# Nanobody mutants against an actinomycete acyl carrier protein

Target, acyl carrier protein from Actinomycetes: MKAIDLDSLIEILIEHGERDEDMDDELTAEQRDVPLADLGFDSLGVFNATVRISEQYGVEIPYDDVVQAKTLDDIVTVVNKTLATQGN

Starting nanobody, numbered sequentially: QVQLVQSGGGLVQAGGSLRLSCAASVRVDSINMIGWYRQAPGKQRELVADILSSGSTLYADSGKGRFTISRDNAKNTVYLQMNRLKPEDTAVYYCHAFLTTDEPEGAWGQGTQVTVSS

All structures and effects on binding were computed, and none was tested experimentally.

## Mutant 1

Ser53→Arg + Ser56→Gly + Leu58→Ile altered CDR2. Ser53 had grazed target Asp73 and Asp74, Ser56 had hydrogen-bonded to target Gln68 and Lys70, and Leu58 had rested on target Asp65 and Gln68. With these changes, the target was predicted to be engaged better than by the starting nanobody, and this mutant became the template.

Arg53 formed salt bridges with target Asp33 and Asp73, despite lying near target Arg32. Gly56 gave up serine's bonds, and Ile58 kept leucine's contacts. Binder Asn32 and the Thr57 backbone gained hydrogen bonds to target Asp73 and Gln68, respectively. Charge pairing plausibly helped, although no change was isolated here.

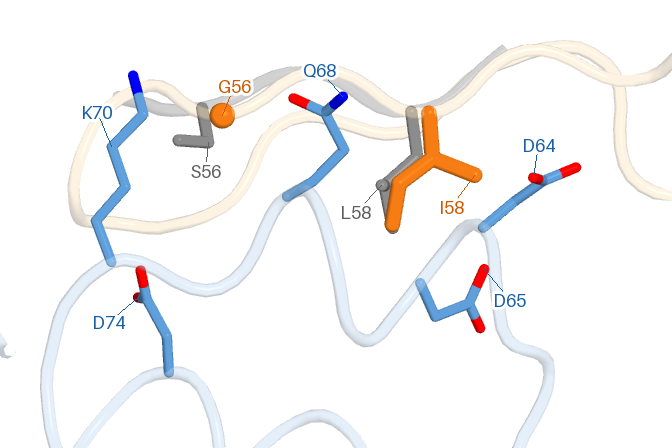
Binder Leu58→Ile and Ser56→Gly near target Asp65, Gln68 and Lys70, with old side chains gray, new ones orange and target residues blue. The close-ups each come from a single predicted structure, whose polar contacts are dashed; the discussion ignores those that don't recur across predictions.

## Mutant 2

In Leu52→Asp + Gly55→Tyr + Gly56→Arg + Thr101→Ile, Leu52 had packed against target Gln68, Asp74, Thr77 and Val78, and Gly56 had brushed target Gln68 and Lys70. The other two had no steady contact. Predicted binding got far worse, and the template stayed.

No reliable binding mode emerged. Placing a carboxylate beside target Asp74 was one possible cause among several.

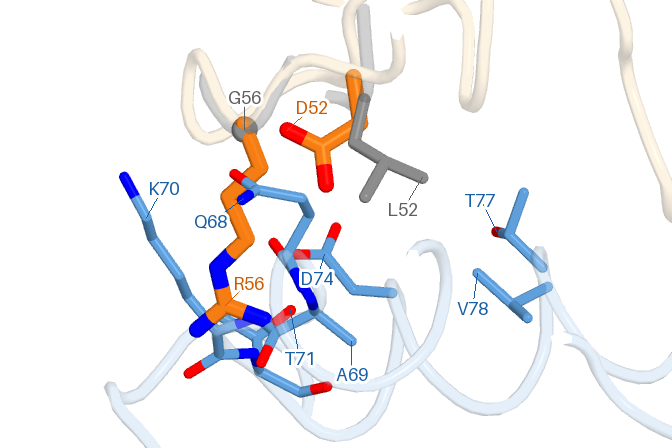
Binder Leu52→Asp and Gly56→Arg, laid onto the template's pose, near target Gln68, Lys70, Asp74 and Val78.

## Mutant 3

Met33→Asp + Leu52→Tyr + Gly55→Gln replaced the CDR1 methionine lying against target Thr77 and Lys81, the leucine also touching Thr77, and a glycine without steady contacts. The predicted effect on binding was a large decrease, so none was kept.

The complex could not be modeled with confidence. Replacing both aliphatic side chains around target Thr77 may have disrupted the fit.

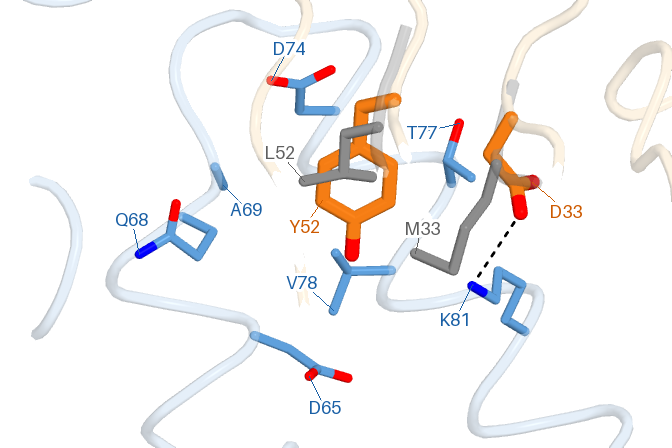
Binder Leu52→Tyr and Met33→Asp near target Asp74, Thr77, Val78 and Lys81.

## Mutant 4

Met33→Leu alone changed the residue packed against target Thr77 and Lys81. This form was predicted to perform on a par with the template, which was retained.

Leu33 made the same contacts, although binder Phe98 left target Thr77. Either side chain apparently supplied suitable nonpolar surface.

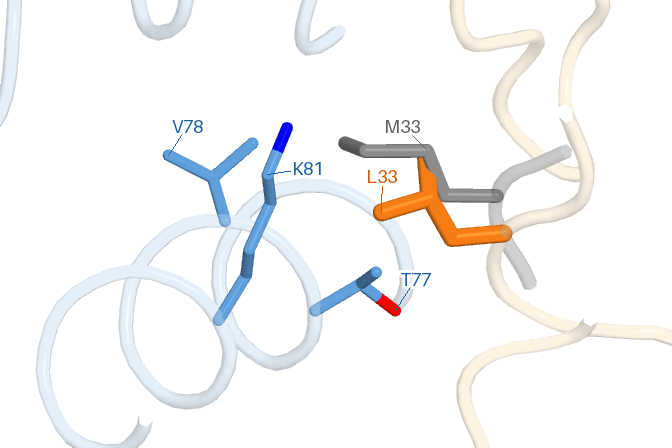
Binder Met33→Leu beside target Thr77, Val78 and Lys81.

## Mutant 5

Ile34→Met + Leu99→Tyr + Thr101→Asp + Asp102→Gly changed CDR1 and CDR3 residues lacking steady target contacts. When they were modeled, the complex was essentially unaffected, and the template stood.

The replacements made no lasting contacts either, which probably explained the tolerance.

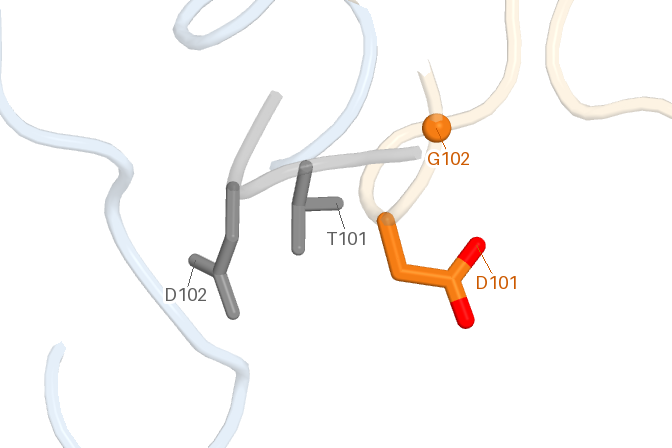
Binder Thr101→Asp and Asp102→Gly, with the old binder laid onto the new pose and no target residue close enough to draw.

## Mutant 6

In Asp50→Tyr + Gly56→Ala + Phe98→Leu, Asp50 had formed a salt bridge with target Lys81, Gly56 had skimmed target Gln68 and Lys70, and Phe98 had covered target Thr77, Asn80 and Lys81. With these changes, predicted engagement was worse than the template's, and they were dropped.

Tyr50 hydrogen-bonded to target Asp65 and packed on Lys81, but offered no countercharge. Ala56 packed against target Gln68 and Lys70, while Leu98 lost steady contact. Binder Tyr37 also lost its hydrogen bond to target Lys81. Weaker support around that lysine was a likely cost.

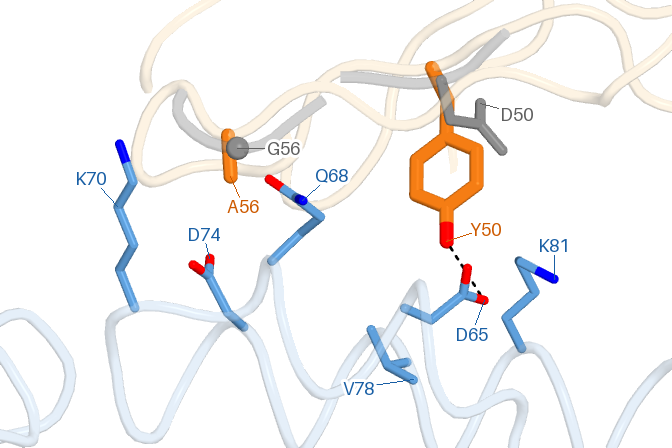
Binder Asp50→Tyr and Gly56→Ala near target Asp65, Gln68, Lys70 and Lys81.

## Mutant 7

Gly56→Leu added bulk where glycine had only brushed target Gln68 and Lys70. Modeled binding got worse, leaving the template unchanged.

Leu56 packed against target Gln68, but binder Leu52, Thr57 and Ile58 all lost hold of it. The large side chain seemed to displace its neighbors.

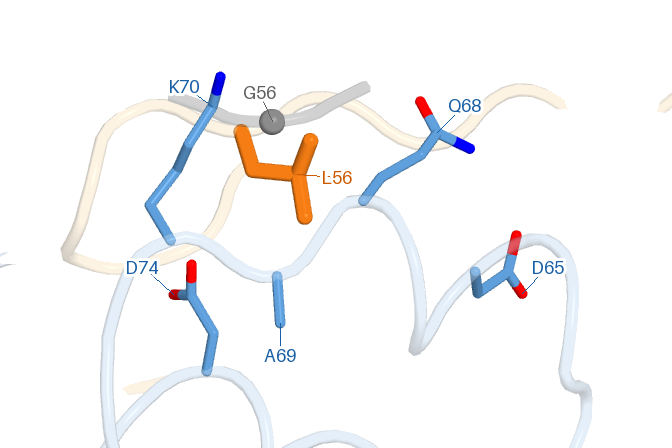
Binder Gly56→Leu near target Gln68, Ala69 and Lys70.

## Mutant 8

Met33→Asp alone put a charge where methionine had lain against target Thr77 and Lys81. The computed result was a large decrease in binding, and the change was discarded.

Asp33 still touched target Thr77 and gained a salt bridge to Lys81, and binder Lys64 and Thr101 found partners too. However, binder Asn32 lost target Asp73 and Thr77. The new ion pair probably could not repay the cost of replacing nonpolar surface with a carboxylate.

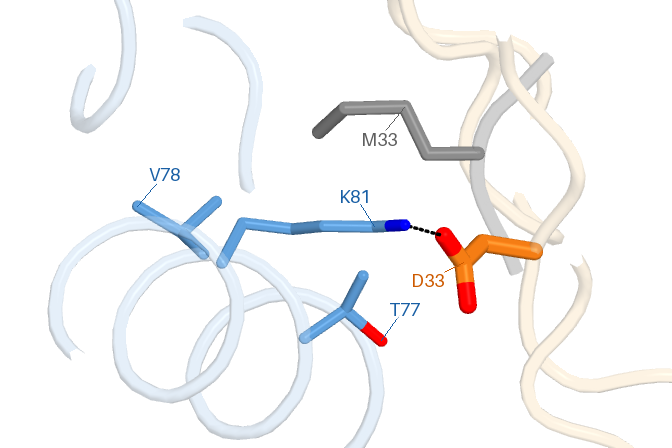
Binder Met33→Asp beside target Thr77, Val78 and Lys81.

## Mutant 9

Thr57→Pro altered a residue whose backbone had hydrogen-bonded to target Gln68. This form performed about as well as the template in the prediction and was not adopted.

Proline, which lacks a backbone NH, only grazed target Gln68, while binder Lys64 paired with target Asp64. The hydrogen bond appeared dispensable, or was compensated.

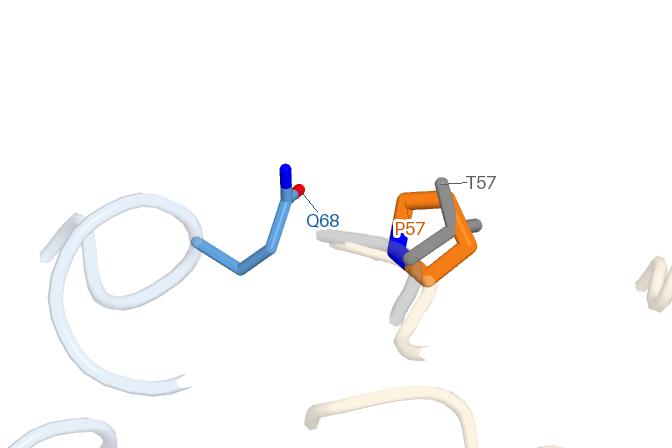
Binder Thr57→Pro beside target Gln68.

## Mutant 10

In Asn32→Tyr + Ile58→Leu + Asp102→Gly, Asn32 had bonded to target Asp73 and touched Thr77, Ile58 had rested on target Asp65 and Gln68, and Asp102 had no steady partner. The modeled complex was greatly destabilized, so the template remained.

Tyr32 kept target Thr77 but lost Asp73, Leu58 preserved the packing, and Gly102 brushed target Ala3. Binder Tyr37 and Thr57 lost their hydrogen bonds. Tyr32 was the leading suspect, since the other replacements had appeared in tolerated backgrounds.

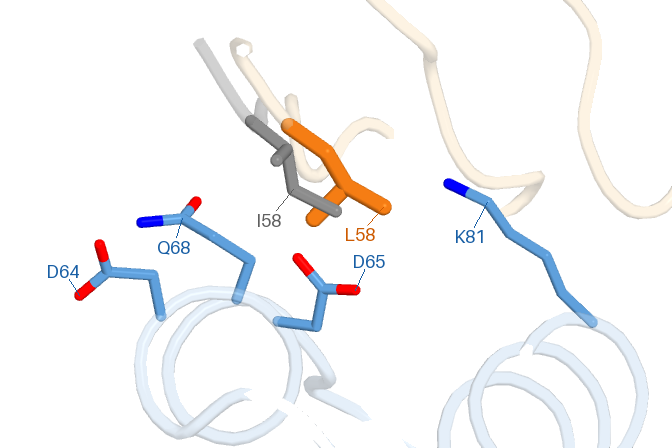
Binder Ile58→Leu near target Asp64, Asp65 and Gln68.

## Mutant 11

Arg53→Asn removed the charge paired with target Asp33 and Asp73. With it in place, the target was predicted to be engaged worse than by the template, so arginine stayed.

Asn53 merely grazed target Asp74, and binder Asn32 lost its bond to target Asp73. This acidic patch apparently favored a long, positive side chain.

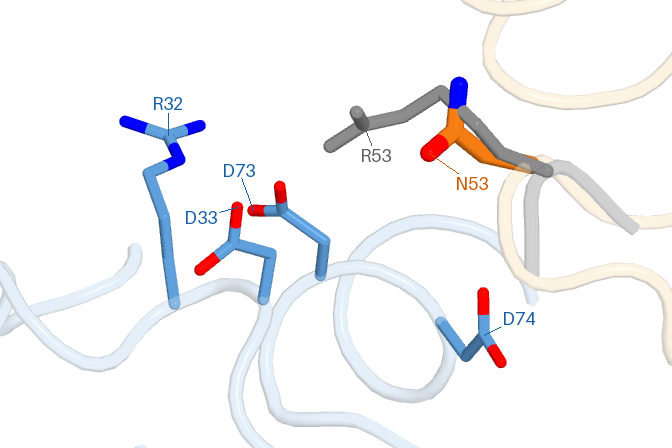
Binder Arg53→Asn near target Arg32, Asp33, Asp73 and Asp74.

## Mutant 12

Ile58→Glu changed the residue resting on target Asp65 and Gln68. Predicted binding got worse, and isoleucine was retained.

Glu58 still touched target Gln68 but sat near target Asp64 and Asp65, suggesting repulsion. Binder Asp50 and Gly56 gained hydrogen bonds, while Asn32, Tyr37 and Thr57 lost theirs.

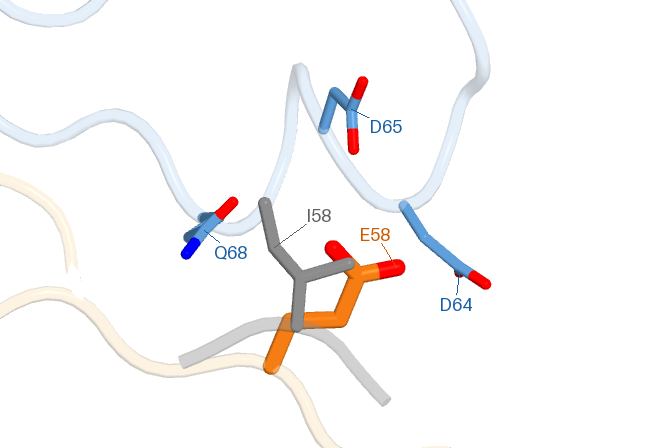
Binder Ile58→Glu near target Asp64, Asp65 and Gln68.

## Mutant 13

Leu52→Lys replaced the leucine nestled among target Gln68, Asp74, Thr77 and Val78. The predicted effect was a large decrease in binding, and the template was kept.

No dependable pose was found. Despite the nearby aspartate, this site seemed to need compact, nonpolar packing, consistent with the mutants carrying Asp52 or Tyr52.

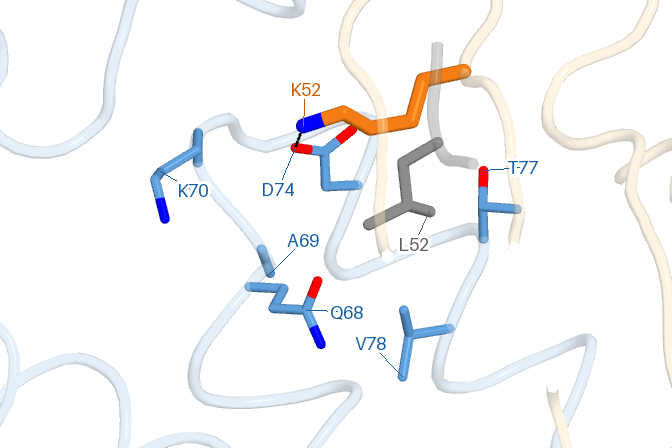
Binder Leu52→Lys near target Gln68, Asp74, Thr77 and Val78.

## Mutant 14

Gly106→Asp changed a CDR3 residue without steady target contact. This form was predicted to perform better than the template and replaced it.

Asp106 made no steady contact either, but binder Thr100 gained a hydrogen bond to target Asn80, while binder Phe98 left target Thr77. The benefit was presumably indirect, perhaps through loop shape.

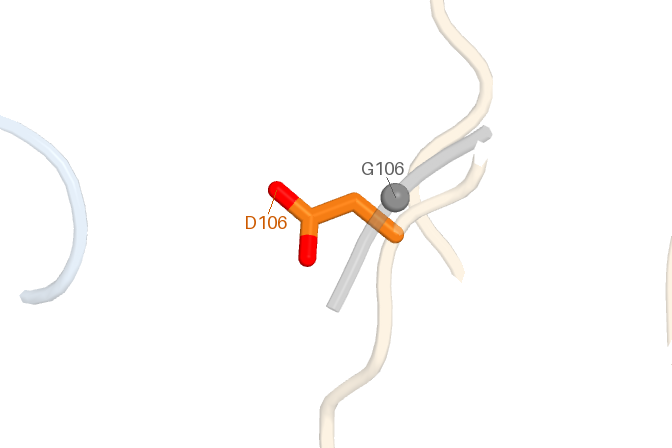
Binder Gly106→Asp, with no target residue close enough to draw.

## Mutant 15

In Val28→Ile + Met33→Leu + Gly56→Ser + Thr101→Asp, Val28 had no steady contact, Met33 had packed against target Thr77 and Lys81, Gly56 had skimmed target Gln68, and Thr101 had brushed target Arg32. When these were modeled, the complex was stabilized, and this mutant became the template.

Ile28 stayed off the interface, and Leu33 kept methionine's contacts. The restored Ser56 hydrogen-bonded to the target Gln68 backbone. Asp101 formed a salt bridge with target Arg32, though near target Asp73. Binder Leu52 and Thr57 released target Gln68, and binder Arg53 lost its salt bridge to target Asp73. The new polar contacts may have outweighed these losses, but credit could not be divided.

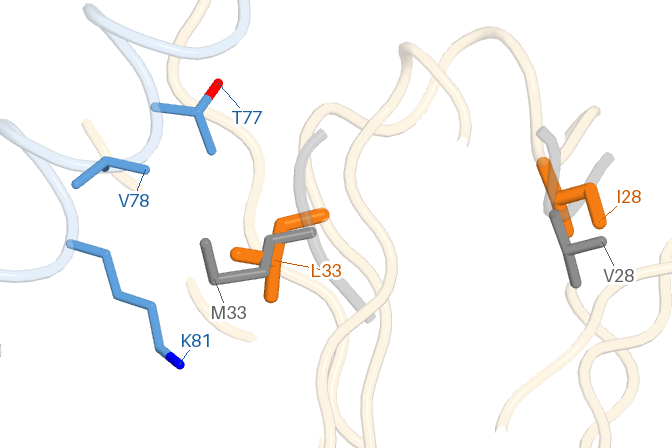
Binder Met33→Leu and Val28→Ile, with target Thr77, Val78 and Lys81.

## Mutant 16

In Leu33→Ile + Arg53→His + Ser54→Leu, Leu33 had lain against target Thr77 and Lys81, Arg53 had paired with target Asp33 and touched Asp73, and Ser54 had hydrogen-bonded to target Asp74. With these changes, predicted engagement was far worse than the template's, and none was kept.

No credible pose resulted. Removing both a charge and a hydroxyl from the target's acidic patch was a plausible cause, though Ile33 could have contributed.

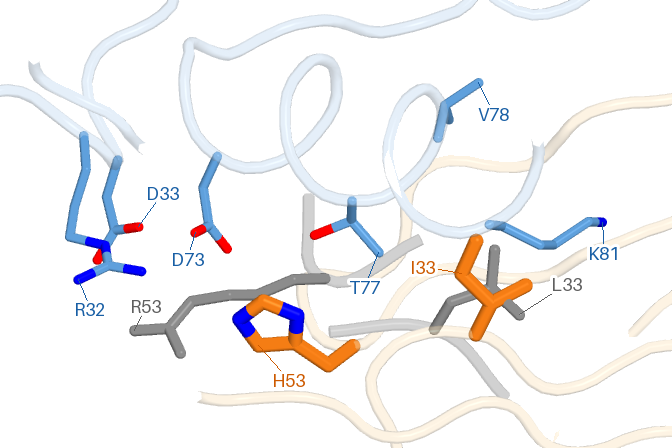
Binder Leu33→Ile and Arg53→His near target Asp33, Asp73, Thr77 and Lys81.

## What the predictions favored

Mutant 15 was best overall, with a confidently modeled interface and far better predicted binding than the starting nanobody. It carried Val28→Ile + Met33→Leu + Ser53→Arg + Leu58→Ile + Thr101→Asp + Gly106→Asp.

Final sequence: QVQLVQSGGGLVQAGGSLRLSCAASVRIDSINLIGWYRQAPGKQRELVADILRSGSTIYADSGKGRFTISRDNAKNTVYLQMNRLKPEDTAVYYCHAFLTDDEPEDAWGQGTQVTVSS

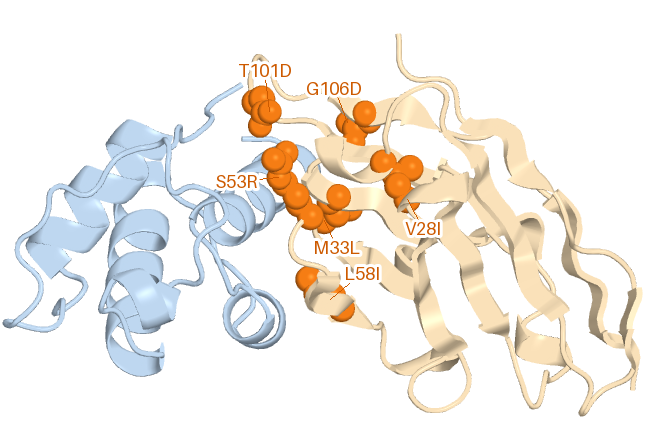
The final complex, with the target pale blue, the binder pale orange and side chains differing from the start as orange spheres.

The predictions favored nonpolar packing on the target helix bearing Thr77, Val78 and Lys81, supplied by binder Leu52, Met33 or Leu33, and Phe98. Polar partners surrounded this core. Binder Asp50 and Tyr37 held target Lys81, while binder Arg53, Asn32 and Ser54 met target Asp33, Asp73 and Asp74. In CDR3, Thr100 reached target Asn80 and Asp101 reached target Arg32, with Asp106 apparently helping indirectly. Near target Gln68, the models preferred serine or glycine at binder position 56 and an aliphatic residue at 58.

Single changes argued against lysine at binder position 52, an acid at 33 or 58, bulk at 56, and losing the charge at 53. Combined changes suggested, less firmly, leaving binder Asn32, Asp50, Ser54 and Phe98 intact.